# Mutating a minibinder against a Kyrpidia FlgN family protein

The target is a FlgN family protein from Kyrpidia.

Target sequence: MSLDKEGLLAVLHTQQGLLKRMSDLGEDILRAAGEEDAVQRVMTLSDTRKEVFEQLREVMSPEDLRLAALLDHPDPEIRDAAGQVKDQFEAVMEQDRRLQQTFVNLLGKVGDTLLGLQQSLKVEKTYRQGGGTPDGVFFDRRR

Starting binder, 63 residues: MKYYKEVYELLKENLGDEYTEEELKEIAEEIAEDLIKDEDYLLDSIEFGYSKGVIKFFKEYLN

This is the structural model for those sequences.
């Protein structure tokens, strides 16, 4: 069933809203990546952003290039709204490239955890042999 | 289980005289599971951007 003009604009405005949520969440992820316990917070934000993306996919059909047709639509109001969706999607794609680098950097930090564990265990062993009792420094990180 | 052996050996070498074998295995498993979970999530998130998700969908959506 074909949508009339108001139906098409409603869909395009929904897409714009979802893309804005994705963009806002993406910036939150980039900001959180510099914080203590960054991986946990990034995972939470990224789960939310993926859910918004799935909502966006439900509103956009990849089998029928409706955005391409709407960009050439005879009505200028529809063309303008479709153009805004296109520009927002391109911005989200560029943001995704920045997020890729962020995830790669965080992946390196996961690998570095074994070095941190090794160092913490060496410090703890030294205190025990010197008569001190180290606090449970590393193990509290994950509880 | 990835990481488990390396973590267990580090724990045993440094804390083996203070914890039971069962305690060392349990701690090593928890640490290794957390590392695997974080690693898998980050790898999936990287793949999501290029091959499963946003960039792939956009290319299909626009031609």
């Amino acid at each position: 069933m074909s949508l009339d003009k108001e139906g098409l604009l409603a869909v395009l405005h929904t897409q714009q809203g979802l893309l804005k949520r994705m963009s806002d969440l993406g910036e939150d992820i980039l900001r959180a990546a510099g914080e203590e316990d960054a991986v946990q917070r990034v995972m939470t934000l990224s789960d939310t952003r993926k859910e918004v993306f799935e909502q966006l996919r439900e509103v956009m059909s990849p089998e029928d290039l409706r955005l391409a047709a709407l960009l050439d639509h005879p009505d200028p109001e529809i063309r303008d709204a479709a153009g805004q969706v296109k520009d927002q999607f391109e911005a989200v794609m560029e943001q995704d490239r920045r997020l890729q680098q962020t995830f790669v950097n965080l992946l390196g930090k996961v690998g570095d955890t074994l070095l941190g564990l090794q160092q913490s265990l060496k410090v703890e062993k030294t205190y025990r042999q010197g008569g001190g009792t180290p606090d449970g420094v590393f193990f509290d990180r994950r509880r | 289980m990835k990481y488990y052996k390396e973590v267990y050996e580090l724990l045993k070498e440094n804390l083996g005289d203070e914890y039971t074998e069962e305690e060392l295995k349990e701690i090593a498993e928890e640490i290794a599971e957390d590392l695997i979970k974080d690693e898998d999530y980050l790898l999936d998130s990287i793949e999501f951007g290029y091959s499963k998700g946003v960039i792939k969908f956009f290319k299909e959506y626009l031609n």

Every structure and every effect on binding described here is a computational prediction, not a measurement.

## Round 1: L62S

The L62S form of the binder is predicted to grip the target about as tightly as the starting design. L62, at the end of helix 3, rests against target L67, whereas serine only grazes target L67 and A68. This leucine seems to contribute little, and the starting design remains the incumbent.

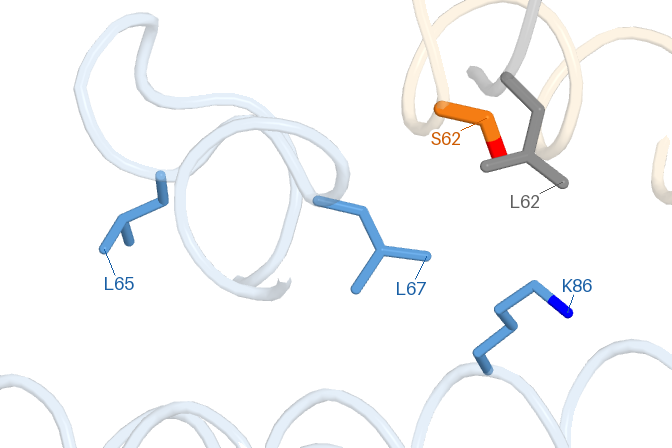
L62S near target L65, L67 and K86, with the old side chain gray, the new one orange and target residues blue. Throughout, dashed lines are the polar contacts of just the one model drawn; some don't hold up in repeat predictions, and the text doesn't count them.

## Round 2: V54K/F58L

In models of the complex, V54K/F58L binds far less favorably than the incumbent and is dropped. In helix 3, V54 lies against target F53 and D96, and F58 against target F89, E90 and M93. The variant cannot be placed reliably. Burying a lysine or shrinking an aromatic side chain could each be responsible.

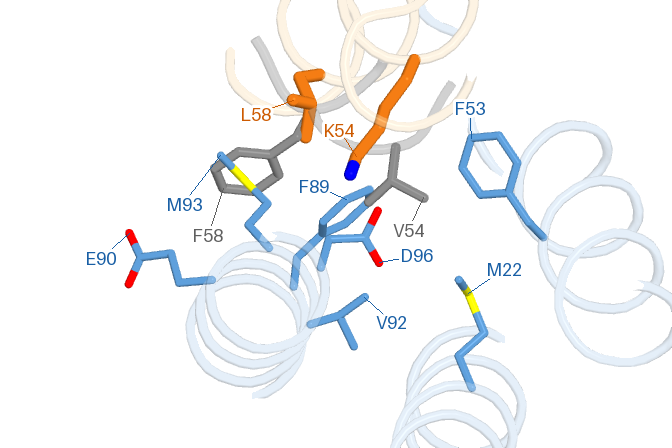
V54K/F58L laid onto the earlier design's pose, with target F53, F89, M93 and D96.

## Round 3: V54H

What is modeled here is V54H, and it appears to leave binding about the same. Histidine keeps valine's contacts, reaches target M22 and hydrogen-bonds to target D96. The site evidently has room for a ring, though the cost of burying polar atoms may offset the new bond. Valine stays.

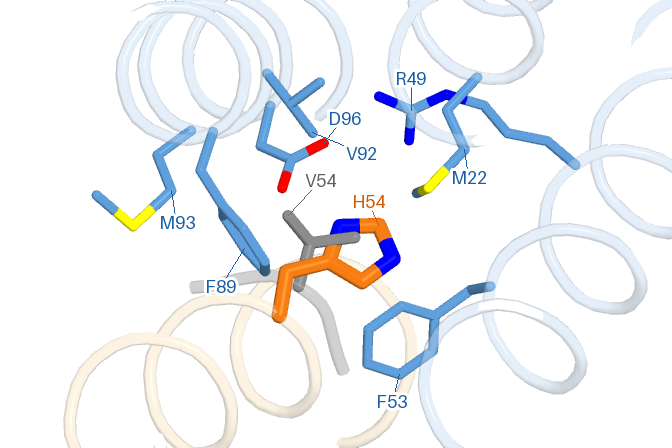
V54H among target M22, F53 and D96.

## Round 4: G49F

As for G49F, the binder is predicted to end up binding better. Glycine, in helix 2, hardly reaches target D96 and Q100, while phenylalanine nestles against both and adds target L99 and F103. The ring probably fills a vacant, partly hydrophobic space. This variant becomes the incumbent.

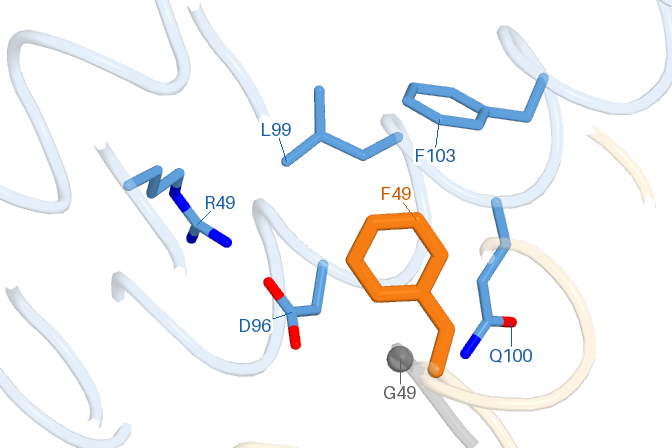
G49F with target D96, L99, Q100 and F103.

## Round 5: D38K

The predicted affinity of D38K, set against the incumbent, comes out ahead, and the mutation is kept. Both side chains lean on target V39 from helix 2, so direct contacts do not explain the gain. A positive charge may better suit the nearby acidic stretch of the target, which includes D37.

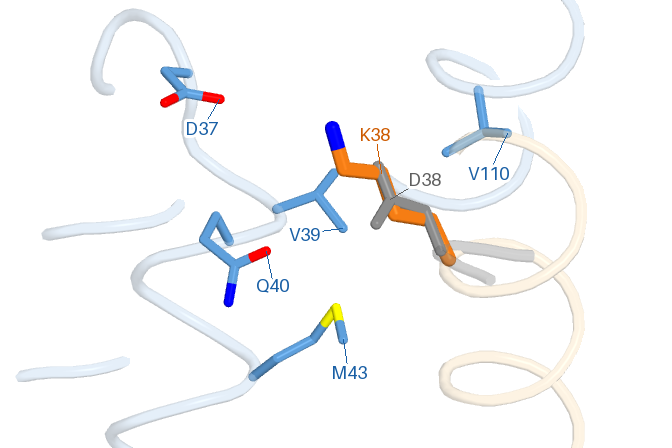
D38K near target D37, V39 and M43.

## Round 6: Y41P/F57L

With Y41P/F57L, computed binding falls sharply, and the pair is discarded. Y41, in helix 2, touches target M43, S46 and D47 and hydrogen-bonds to all three. Proline retains only a contact with target M43 and may distort the helix. In helix 3, L57 keeps phenylalanine's partners and adds target L56. Proline is the likelier cause, though this round cannot separate the two.

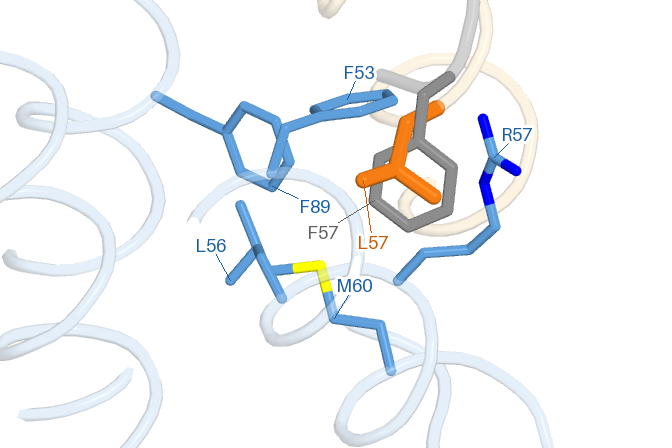
F57L with target F53, L56, R57, M60 and F89.

## Round 7: L43I

The L43I form is expected to hold the target about as tightly as the incumbent. Either isomer meets target L107 from helix 2, suggesting that the branching of this side chain matters little. Leucine is retained.

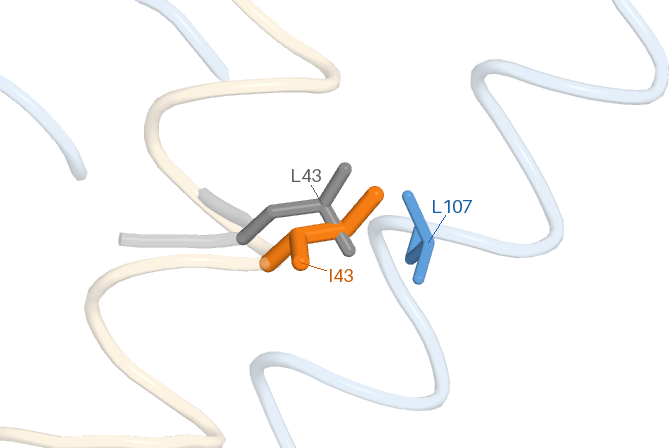
L43I beside target L107.

## Round 8: E23Q

In the modeled complex, E23Q binds about as favorably as the incumbent. Neither side chain makes a lasting contact with the target from this spot in helix 2, which probably explains why removing the charge has little effect. The mutation is not kept.

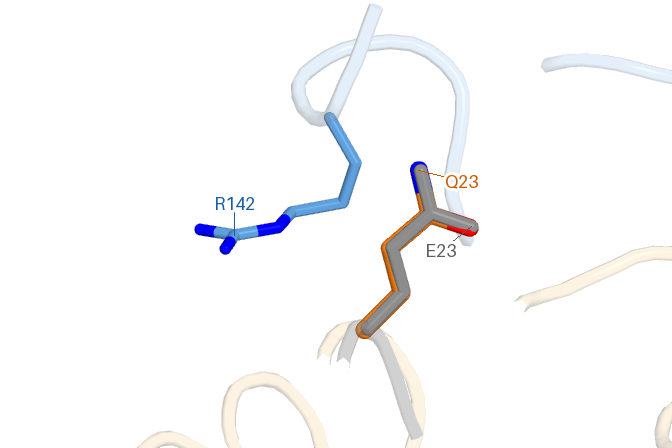
E23Q shown with target R142.

## Round 9: L42R

This round models L42R, which appears to impair binding severely. L42, in helix 2, sits against a hydrophobic patch formed by target F103, L106 and L107. With arginine, no dependable arrangement of the complex emerges, plausibly because that patch cannot accommodate a charge. Leucine stays.

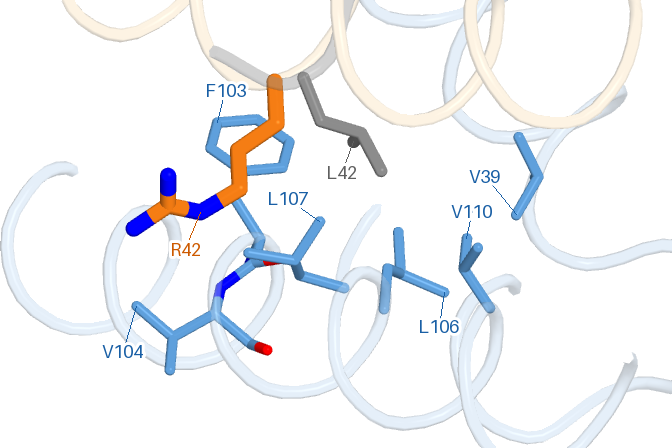
L42R with target F103, L106, L107 and V110.

## Round 10: L10I/F57L

As for L10I/F57L, the binder ends up with better predicted binding, and both mutations enter the incumbent. In helix 1, I10 keeps leucine's contacts with target L117 and Q118 and adds target L114. L57 again picks up target L56, while binder V54 gains target M22 and binder F58 gains target L67 and K86.

Closer hydrophobic packing may explain the gain, but neither mutation can be credited alone. Since F57L is tolerated here, Y41P looks more clearly responsible for the loss in round 6.

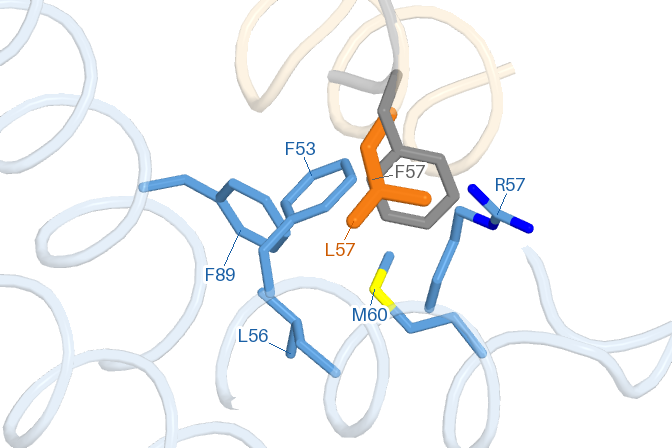
F57L among target F53, L56, R57, M60 and F89.

## Round 11: Y50H/I55Y

The computed affinity of Y50H/I55Y comes out about even with the incumbent's. In helix 2, histidine loosens Y50's contact with target Q100. In helix 3, tyrosine meets target M93 just as isoleucine does. Both positions may be permissive, or small effects may cancel. Neither mutation is adopted.

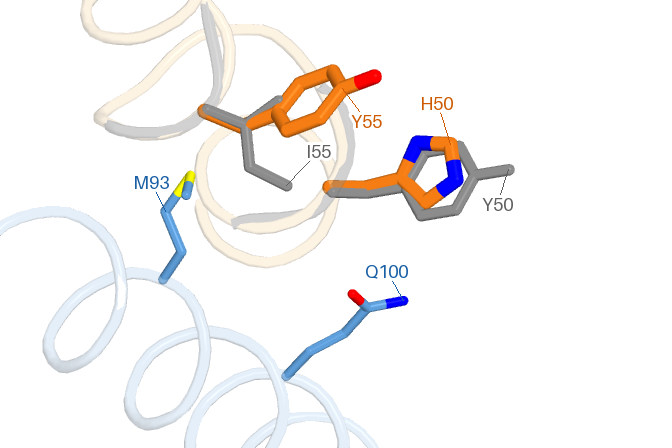
Y50H/I55Y with target M93 and Q100.

## Round 12: F49G

With F49G, predicted binding goes down. Restoring glycine gives up target L99 and F103 and leaves only glancing contact with target D96 and Q100. This mirrors round 4 and supports the idea that filling this space helps, so phenylalanine remains.

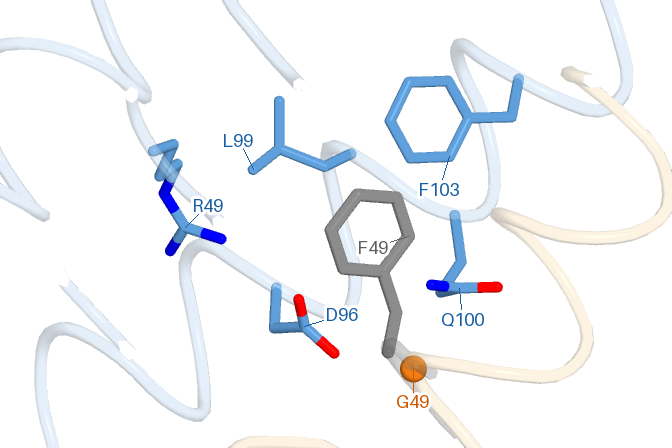
F49G with target D96, L99, Q100 and F103.

## Round 13: Y41W

The Y41W form is predicted to grip the target less tightly and is set aside. Tryptophan lies against target V42, M43, S46 and F103 but makes none of tyrosine's hydrogen bonds. Farther away, binder E18 loses its salt bridge to target R128. Both replacements tried at position 41 lose the hydrogen bonds, suggesting that bulk cannot substitute for them.

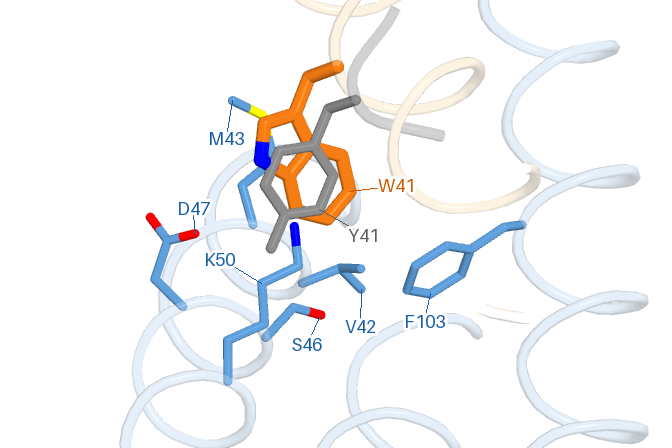
Y41W with target V42, M43, S46, D47 and F103.

## Round 14: Y61G

In models of the complex, Y61G binds about as favorably as the incumbent. Near the end of helix 3, Y61 hydrogen-bonds to target Q15 and touches target M60, L65, R66, L67 and F89. Glycine is left with only backbone hydrogen bonds to target L67 and A68. The contacts do not explain why so much can be lost at so little cost. Tyrosine stays.

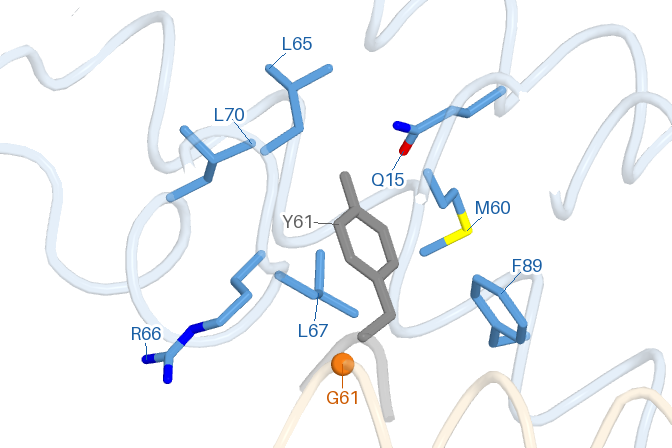
Y61G with target Q15, M60, L65, R66, L67 and F89.

## Round 15: L11I

The mutation modeled here is L11I, and binding appears essentially unaffected. L11, in helix 1, rests on target F139, while isoleucine only brushes target L117, L121 and F139. Binder I31 gains contact with target F139, which may compensate. The incumbent is unchanged.

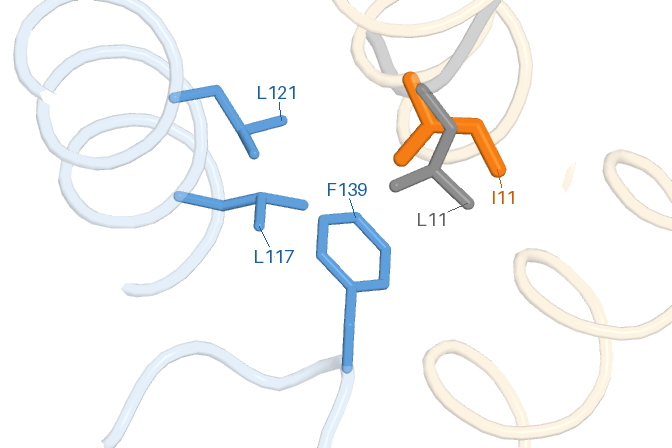
L11I near target L117, L121 and F139.

## Round 16: F48I/V54D

As for F48I/V54D, the binder is predicted to bind far worse, and the pair is rejected. In helix 2, isoleucine loses F48's contact with target F53. D54 still touches target F53 and forms a salt bridge with target R57, but abandons target M22, F89, V92 and M93.

Both variants with a charge at position 54 fare badly, whereas histidine, which can stay neutral, is tolerated. This suggests a penalty for burying charge, though each charged variant carries a second mutation.

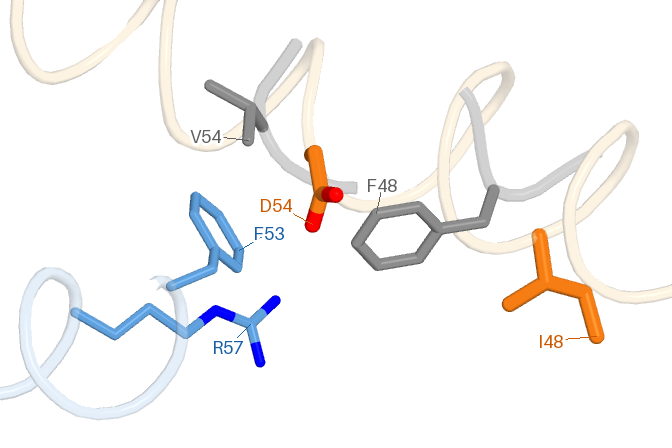
F48I/V54D with target F53 and R57, the old binder laid onto the new pose.

## Round 17: L43Q

The predicted affinity of L43Q comes out roughly level with the incumbent's. Glutamine still reaches target L107, perhaps through the nonpolar part of its side chain. Together with L43I, this suggests a forgiving position at the edge of the patch. Leucine is kept.

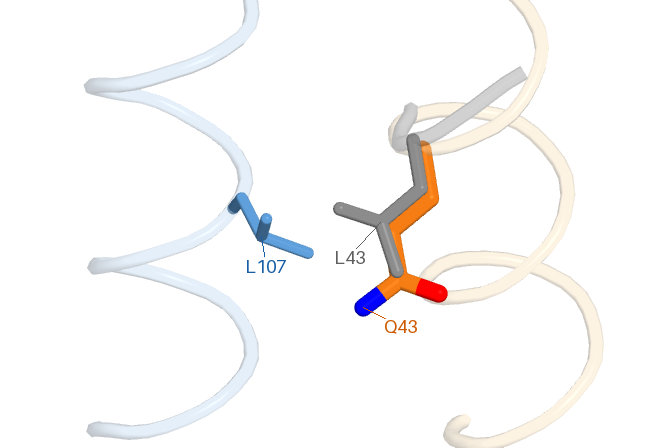
L43Q beside target L107.

## Round 18: K37A

With K37A, computed binding stays about where it is. K37, in helix 2, only skims target M43, and alanine has no stable partner, so there is probably little to lose. The incumbent stands.

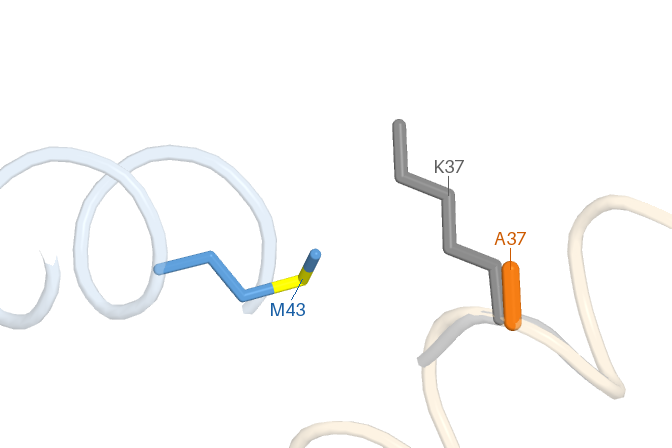
K37A near target M43.

## The best design

The best design is the incumbent from round 10, carrying L10I/D38K/G49F/F57L. It is predicted to bind far better than the starting design, with a confidently modeled interface.

Final sequence: MKYYKEVYEILKENLGDEYTEEELKEIAEEIAEDLIKKEDYLLDSIEFFYSKGVIKLFKEYLN

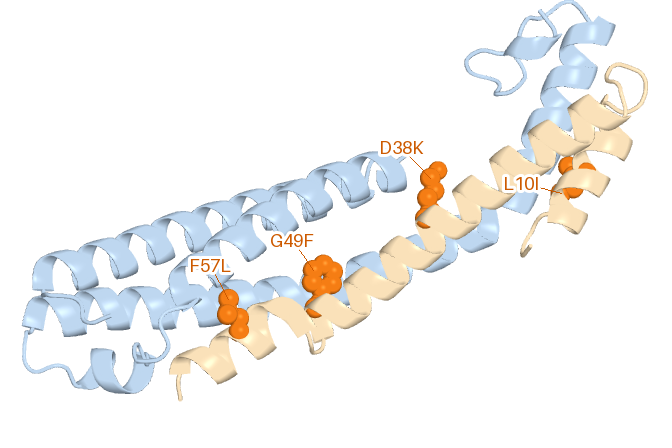
The whole final complex, with the target pale blue, the binder pale orange and side chains that differ from the start as orange spheres.

## What this target wants

The predictions favor a hydrophobic surface along binder helices 2 and 3, with one polar anchor. The best-supported choices are leucine at 42 against target F103, L106 and L107, phenylalanine at 49 against target L99 and F103, and tyrosine at 41 hydrogen-bonding to target M43, S46 and D47. Lysine is preferred to aspartate at binder position 38.

Around target F53 and F89, the models favor an uncharged residue at binder position 54, flanked by F48, L57 and F58. Binder I10 extends the packing to target L114 and L117. The evidence for these last four residues comes only from paired mutations.

Binder positions 11, 23, 37, 43, 61 and 62, and possibly 50 and 55, tolerate the substitutions tried. The predictions argue against arginine at 42, glycine at 49, replacing the tyrosine at 41 and, less certainly, a charge at 54.